# Redesigning a nanobody around a helical glutamate

A glutamate on one of the target's helices sat amid a cluster of nanobody side chains, with an arginine and an aspartate farther along and a leucine-rich patch nearby. The target was a DUF4760 domain-containing protein from Paracoccaceae.

Target sequence: MSDLFSRLGSPEWQWIWAALQTFTLIGGFYFVIRQIRLAQVQNSISHLNFFREIWISPAILRARRSFNAAPVVADGEIRAHEDVMCLFFNDIGIAIRTGQVDKVHVVRFFGFFVEGYWLLMSEQIQRCRDRASDPSIYGSFERLYEIVIQENERYGLGTLTASRLGMFVKEEAALANFYLDAPA

Starting nanobody: QVQLVESGGGLVQAGGSLRLSCAASGFSVSTADSRWYRQAPGKEREWVAAIYSDGGETYYADSVKGRFTISRDNAKNTVYLQMNSLKPEDTAVYYCNVSLKVTDYVYEHYWGQGTQVTVSA

Co-folded model of the target and the binder:
């Protein structure tokens, strides 16, 4: 024991201490990088869950239902329920652009609805942009729609057709009524 | 079949005028919203002007207000863009676009091939 202690500070042991220190530093950097990546994944999941909670909130459910009772009229005057829905998807589009949520997860959970509401609103939005001389209105919602269409084509998935939009509106109203009427 | 053919592009000196035409077939321009867009090299496509089927209302981008006029001739089934006081910044490929209602819920957009407009200093 005493002979071992006298050798721990000797020159022949310095390379062993240097190697241990190097290994510890590499392990420490790996741990820090892993923690940063885990935090980024958790942050993305939290943002996705936030949007999913809003999606079934009473305010959003009432807006989803209102598309059946008050069909979109392409006059360029955005109604309150239309604005609520367009802003919801616009915020998701911003969250993708800023790296706050993963686009693959958004397409998986919201892709069908993004398609439906964009097709319902696209001409209304275009007339609104024309009247305001502002082509950027709901621009991140449009970008989100492009991402959804691109991902669907990449995987050979079908897209929501014009013939299905009437049914889509009715299905959305029925689903919204189910959630709004469900016992607490 | 819906087709749009642009014409009237070319080279013109700054301050000059040019009239673009968009000849439509397969539908009546009186039933469609018609728009002009332009795309300069290396830039995104930019909306320029619109004329609506209902009432013939017209709208313009701020960059072209007072210089450009959109119009349509229903008898010739043609949409026009009269461009006056042209600037080098107006140099782009100009595209005609129409929006047609195909169901109670859906509009489809159709595009022409584009016509080049070049404004020299």
């Amino acid at each position: 024991m005493s002979d071992l202690f006298s050798r721990l500070g000797s020159p022949e042991w310095q390379w062993i201490w240097a190697a241990l220190q190097t290994f510890t530093l590499i392990g420490g950097f790996y741990f820090v990088i892993r923690q940063i990546r885990l935090a980024q994944v958790q942050n993305s999941i939290s943002h996705l869950n936030f949007f999913r909670e809003i999606w079934i909130s009473p305010a959003i459910l009432r807006a989803r239902r209102s598309f059946n009772a008050a069909p979109v009229v392409a006059d360029g005057e955005i109604r309150a329920h239309e604005d609520v829905m367009c802003l919801f998807f616009n915020d998701i589009g911003i969250a993708i652009r800023t790296g706050q949520v993963d686009k693959v997860h958004v397409v998986r959970f919201f892709g069908f609805f993004v398609e439906g509401y964009w097709l319902l609103m696209s001409e209304q939005i275009q007339r609104c942009r024309d009247r305001a001389s502002d082509p950027s209105i709901y621009g991140s919602f449009e970008r989100l729609y492009e991402i959804v269409i691109q991902e669907n084509e990449r995987y050979g998935l079908g897209t929501l057709t014009a013939s299905r939009l009437g049914m889509f509106v009715k299905e959305e109203a029925a689903l919204a009524n189910f959630y709004l009427d469900a016992p607490a | 079949q819906v087709q749009l053919v642009e014409s009237g592009g070319g080279l013109v000196q700054a301050g000059g005028s040019l009239r673009l035409s968009c000849a439509a077939s397969g539908f009546s321009v009186s039933t469609a919203d018609s728009r002009w867009y332009r795309q300069a090299p290396g830039k995104e496509r930019e909306w320029v002007a619109a004329i609506y089927s209902d009432g013939g209302e017209t709208y313009y981008a701020d960059s072209v207000k007072g210089r450009f006029t959109i119009s349509r001739d229903n008898a010739k089934n043609t949409v026009y863009l009269q461009m006056n006081s042209l600037k080098p910044e107006d140099t782009a490929v100009y595209y005609c676009n129409v929006s047609l209602k195909v169901t109670d819920y859906v509009y489809e957009h159709y595009w022409g091939q584009g016509t080049q407009v070049t404004v020299s200093a």

All structures and outcomes here were computed, not measured. Each step changed one binder residue in the parent, the best design up to that point. Numbering runs sequentially along each chain, without an antibody scheme.

## Step 1: p.His109Lys

The binder's His109, in CDR3, hydrogen-bonded to that glutamate, the target's Glu123. Relative to the parent, p.His109Lys seemed to favor predicted complex formation, and it was kept. Lysine only grazed the target's Glu123 and Gln126, though later models showed a salt bridge to Glu123. A positive charge near this acid may have helped.

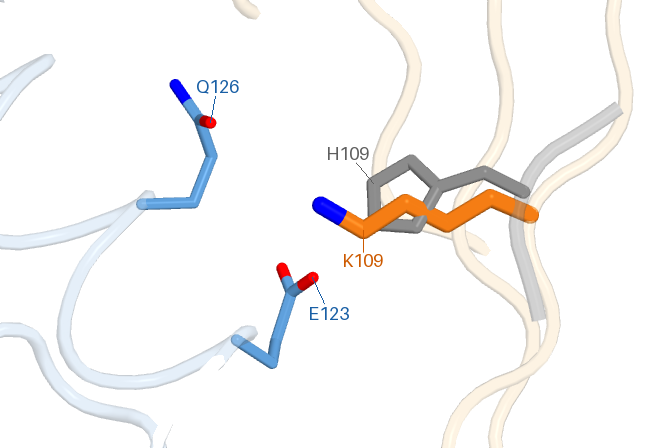
The p.His109Lys change beside Glu123 and Gln126, with the old side chain gray, the new one orange and target residues blue. Each close-up shows one of several predicted models, with close polar atoms joined by dashes; some don't hold up in repeat predictions, and the text doesn't count them.

## Step 2: p.Ala50Phe

Ala50, in CDR2, lightly brushed the target's Asp130. What p.Ala50Phe did was sharply reduce predicted binding. The variant could not be placed reliably on the target, perhaps because a ring needed more room than alanine had occupied.

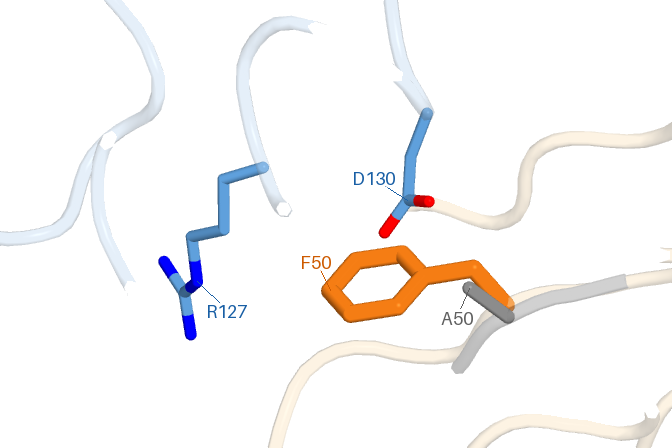
The p.Ala50Phe variant overlaid on the parent's pose, near target Arg127 and Asp130.

## Step 3: p.Asp33Arg

Asp33, in CDR1, formed a salt bridge with the target's Arg127 but sat near the like-charged Glu123. Introducing p.Asp33Arg increased predicted affinity, giving a new parent.

Arginine salt-bridged Glu123, leaned against it and the target's Ala74, and hydrogen-bonded to Ala74's backbone, although it now shared a charge with nearby Arg127. The binder's Glu57 gained a salt bridge to Arg127 and Ala50 settled against Asp130, while Tyr52 lost a bond to Arg127's backbone. Trading repulsion from Glu123 for a polar bond probably helped.

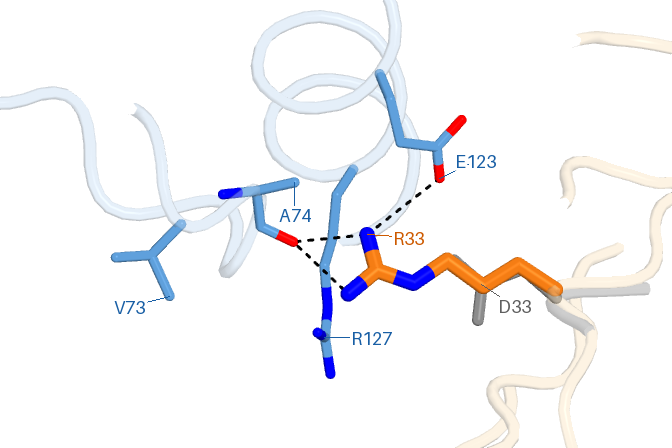
The p.Asp33Arg change with target Ala74, Glu123 and Arg127.

## Step 4: p.Tyr52Gly

Tyr52, in CDR2, lay against the target's Arg127 and Asp130 and hydrogen-bonded to the latter. The p.Tyr52Gly change appeared to strongly disfavor the modelled complex. No dependable binding arrangement emerged, plausibly because glycine removed both the ring and its hydroxyl.

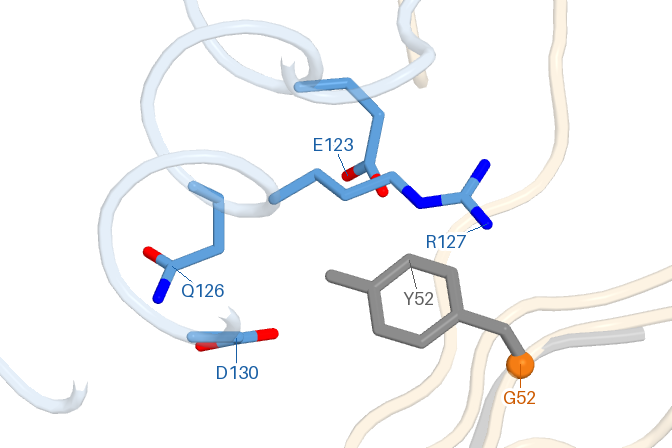
The p.Tyr52Gly variant overlaid on the parent's pose, near target Arg127 and Asp130.

## Step 5: p.Tyr59Lys

Tyr59, also in CDR2, rested on the target's Asp130 and Arg131. The effect of p.Tyr59Lys was a steep drop in expected binding. Its placement was uncertain, but a flexible, charged chain may have been a poor substitute for a flat ring.

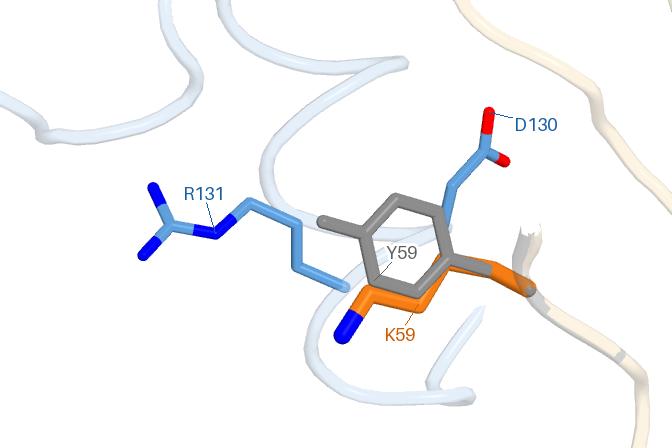
The p.Tyr59Lys variant overlaid on the parent's pose, near target Asp130 and Arg131.

## Step 6: p.Val106Tyr

Val106, in CDR3, touched the target's Ala162 and Leu165. Introducing p.Val106Tyr raised predicted affinity, and the change was carried forward. Tyrosine kept both contacts and also reached the target's Leu119, likely covering more of this hydrophobic patch.

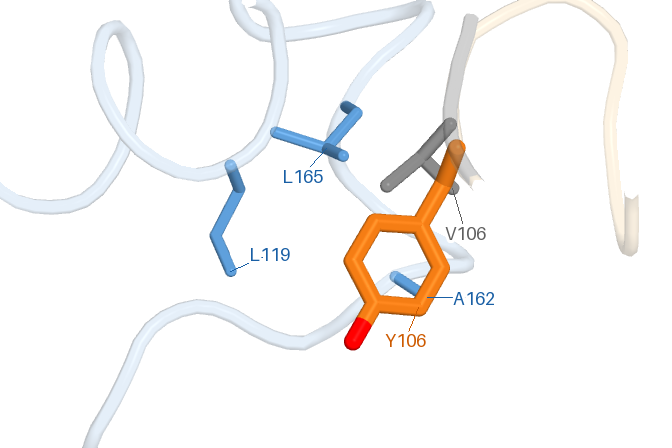
The p.Val106Tyr change with target Leu119, Ala162 and Leu165.

## Step 7: p.Tyr107His

Tyr107, in CDR3, nestled against the target's Ala74 and Glu123. Against the parent, p.Tyr107His seemed to heavily disfavor predicted complex formation. Histidine touched only Glu123. The binder's Arg33 also stopped leaning on Ala74, and its framework Trp47 lost a hydrogen bond to Asp130. The smaller ring may have left the Ala74 loop poorly supported.

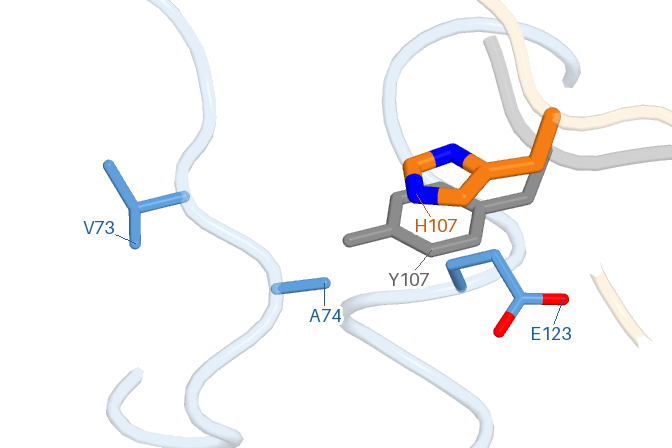
The p.Tyr107His change with target Val73, Ala74 and Glu123.

## Step 8: p.Tyr52Phe

The parent's Tyr52 still offered the target's Arg127 and Asp130 a ring, and Asp130 a hydrogen bond. What p.Tyr52Phe did was greatly weaken predicted binding.

Phenylalanine kept the packing and reached the target's Arg131, but the hydrogen bond vanished, as did binder Glu57's salt bridge to Arg127. New contacts from the binder's Arg33, Arg35 and Tyr37 evidently did not compensate. Together with the glycine result, this suggested that the hydroxyl mattered.

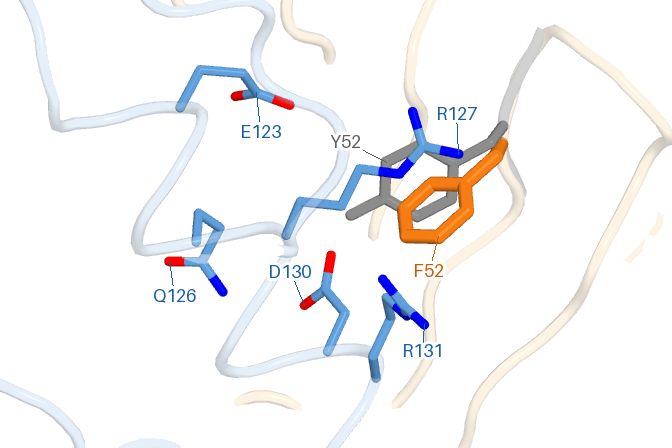
The p.Tyr52Phe change with target Arg127, Asp130 and Arg131.

## Step 9: p.Tyr106Asp

Tyr106 spanned the target's Leu119, Ala162 and Leu165. Introducing p.Tyr106Asp markedly decreased computed affinity. Aspartate retained only Ala162, and a short, charged group presumably suited the leucines less than either valine or tyrosine had.

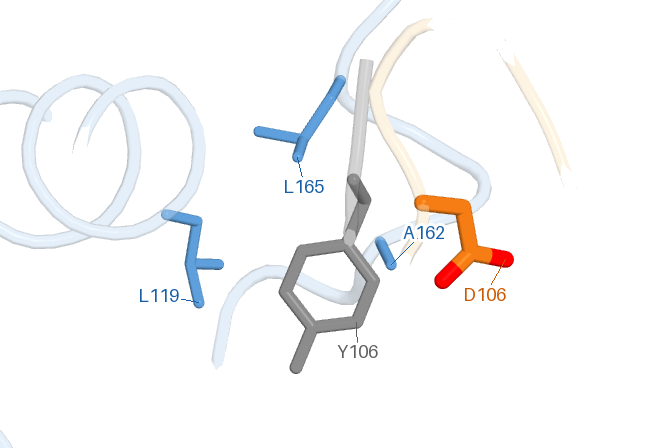
The p.Tyr106Asp change with target Leu119, Ala162 and Leu165.

## Step 10: p.Tyr59Asp

Tyr59 again lay across the target's Asp130 and Arg131. Compared with the parent, p.Tyr59Asp appeared to strongly disfavor the predicted complex. The modelling settled on no trustworthy arrangement. Since both charges had fared badly here, losing the ring was the likelier common cause.

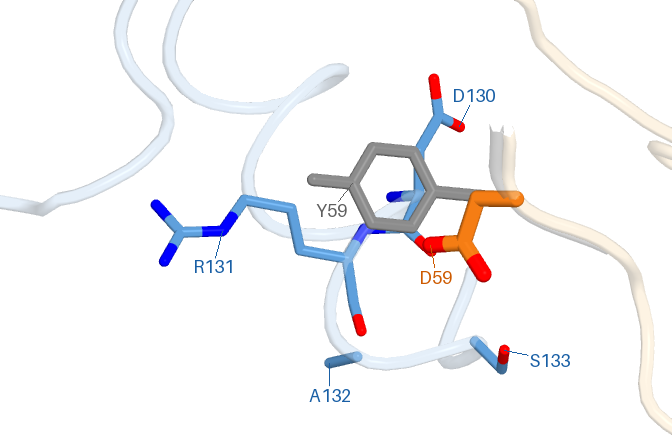
The p.Tyr59Asp variant overlaid on the parent's pose, near target Asp130 and Arg131.

## Step 11: p.Arg33Asn

Arg33 engaged the target's Glu123 and Ala74, with Arg127 close by. What p.Arg33Asn did, basically, was leave predicted binding as it was, so arginine stayed. Asparagine simply hydrogen-bonded to Glu123. A neutral polar bond, without repulsion from Arg127, was apparently enough.

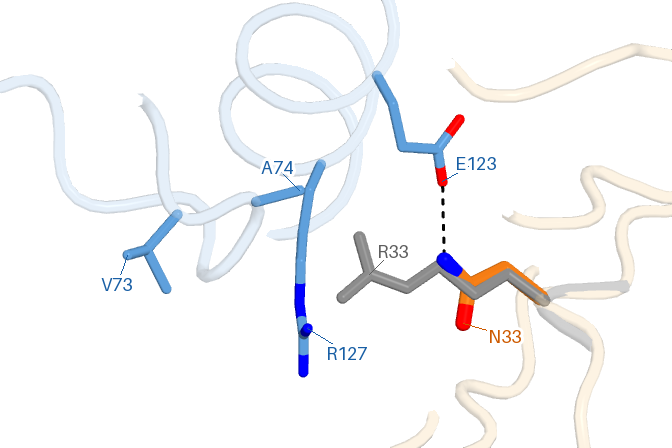
The p.Arg33Asn change with target Ala74, Glu123 and Arg127.

## Step 12: p.Ser99His

Ser99, in CDR3, hydrogen-bonded to the target's Glu123. Introducing p.Ser99His greatly lowered predicted affinity. Histidine kept the bond and pressed against Glu123, but the binder's Lys109 lost its salt bridge there and Ala50 lost contact with Asp130. The ring probably crowded a busy spot.

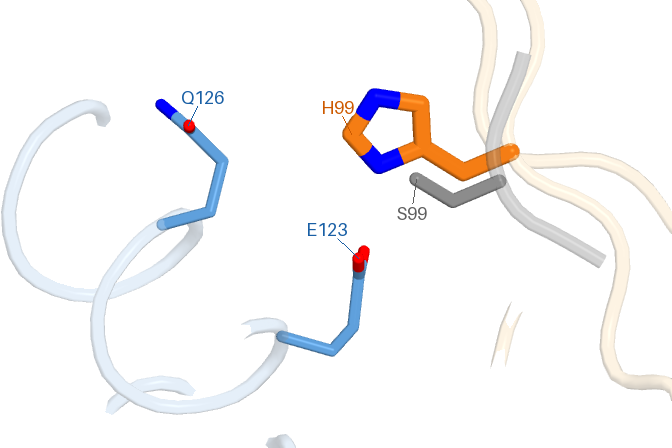
The p.Ser99His change with target Glu123 and Gln126.

## Step 13: p.Arg33Lys

Arg33 linked the target's Glu123 to the Ala74 backbone. Relative to the parent, p.Arg33Lys seemed to severely disfavor modelled complex formation. Lysine touched Glu123 without a salt bridge, missed Ala74 and remained near the positive Arg127. It apparently paid for arginine's charge without making arginine's bonds.

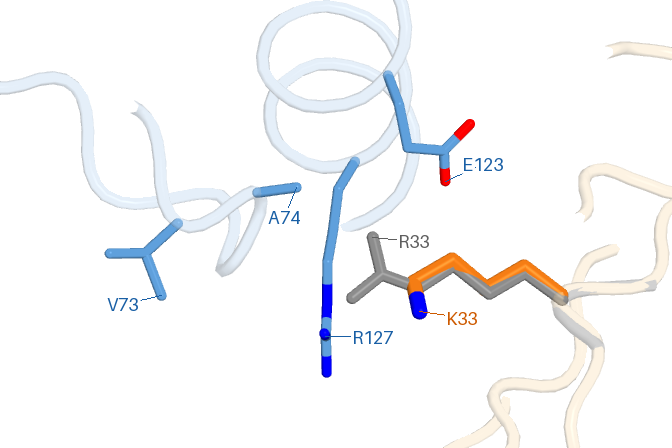
The p.Arg33Lys change with target Ala74, Glu123 and Arg127.

## Step 14: p.Tyr105Leu

Tyr105, in CDR3, covered the target's Leu120, Leu165, Gly166 and Val169. The p.Tyr105Leu change left expected binding about where it was, and tyrosine was retained. Leucine touched only the two target leucines, hinting that these supplied most of the useful contact.

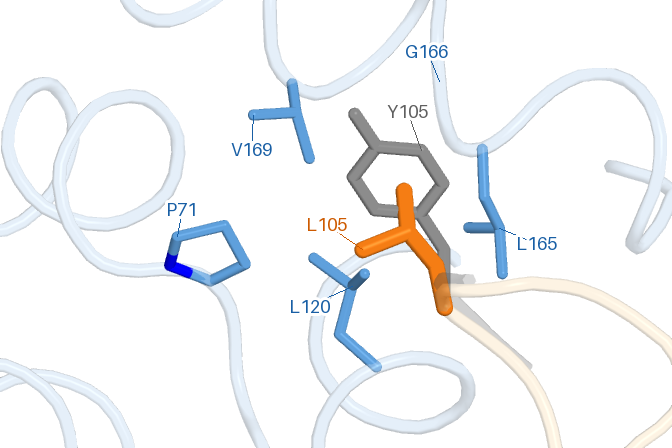
The p.Tyr105Leu change with target Leu120, Leu165, Gly166 and Val169.

## Step 15: p.Arg35Phe

Arg35, beside CDR1's Arg33, salt-bridged the target's Glu123 and Asp130 and lay against Gln126. Introducing p.Arg35Phe sharply decreased predicted affinity. Only the Gln126 contact survived. The binder's Arg33 also stopped packing against Glu123, though Tyr52 regained its bond to Arg127's backbone. Replacing a charge between two acids with a nonpolar ring was the likely cost.

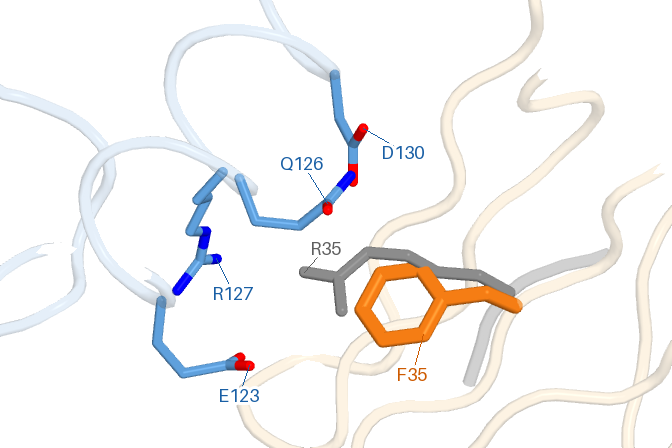
The p.Arg35Phe change with target Glu123, Gln126 and Asp130.

## Step 16: p.Arg33Gly

The parent's Arg33 bonded to the target's Glu123 and Ala74. Against it, p.Arg33Gly seemed to disfavor predicted complex formation. Glycine made no lasting contact. The binder's Asp54 and Glu57 lost their salt bridges to Arg127, and Arg35 now lay near that like charge. Removing the side chain may have unsettled the surrounding network.

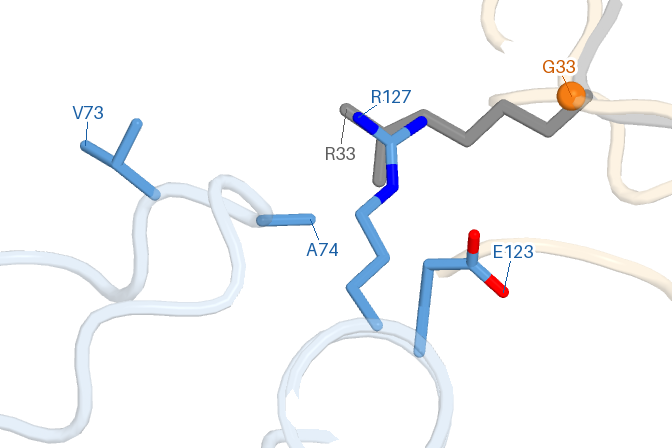
The p.Arg33Gly change with target Ala74, Glu123 and Arg127.

## Step 17: p.Arg33Leu

Arg33 again supplied polar bonds to the target's Glu123 and Ala74. What p.Arg33Leu did was reduce predicted binding.

Leucine rested on the target's Arg127 instead. As with glycine, the Asp54 and Glu57 salt bridges disappeared and Arg35 neared Arg127, although binder Tyr52 recovered its backbone bond. Bulk apparently could not replace a polar bond to Glu123. The contacts did not clearly explain why lysine had fared worse than both leucine and glycine.

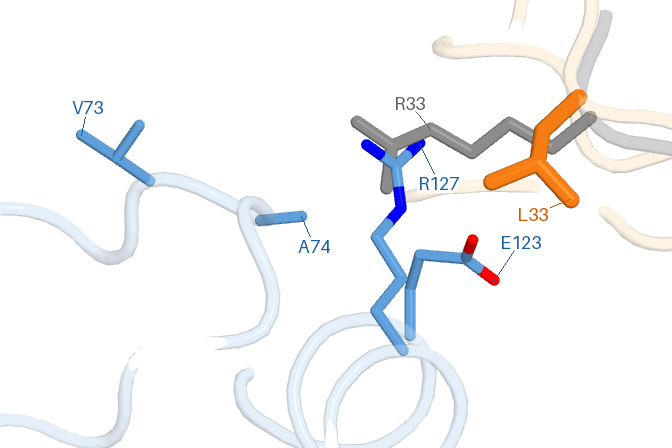
The p.Arg33Leu change with target Ala74, Glu123 and Arg127.

## What the predictions favored

The best design combined p.His109Lys, p.Asp33Arg and p.Val106Tyr. It was predicted to bind far better than the start, with a confidently modelled interface.

Final nanobody: QVQLVESGGGLVQAGGSLRLSCAASGFSVSTARSRWYRQAPGKEREWVAAIYSDGGETYYADSVKGRFTISRDNAKNTVYLQMNSLKPEDTAVYYCNVSLKVTDYYYEKYWGQGTQVTVSA

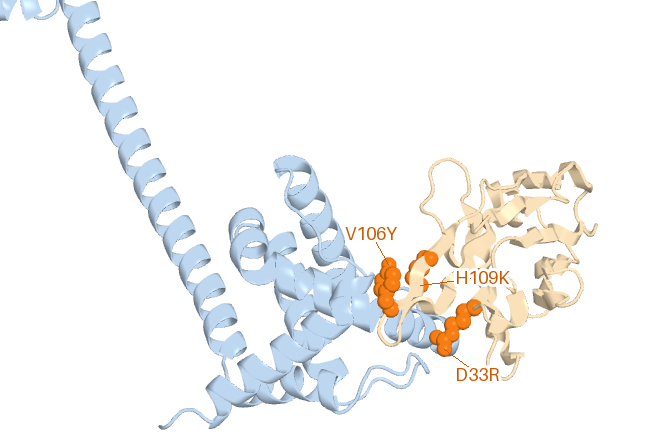
The whole final complex, with the target pale blue, the binder pale orange and side chains differing from the start as orange spheres.

Around the target's Glu123, the predictions favored polar partners: arginine at binder position 35, lysine at 109, a small serine at 99, and arginine or asparagine at 33. Charge alone was not enough at 33, where lysine fared badly and glycine and leucine also fell short.

Near the target's Asp130, they favored tyrosine with its hydroxyl at 52, tyrosine at 59 and a small residue at 50. The binder's Asp54 and Glu57 paired with Arg127, though neither was varied. On the hydrophobic patch, tyrosine was preferred at 106, while 105 accepted tyrosine or leucine. Tyrosine at 107 maintained contact with the target's Ala74.

The changes to avoid, by these predictions, were rings at 35, 50 or 99, charges at 59, an acid at 106, and anything that trimmed the tyrosines at 52 or 107.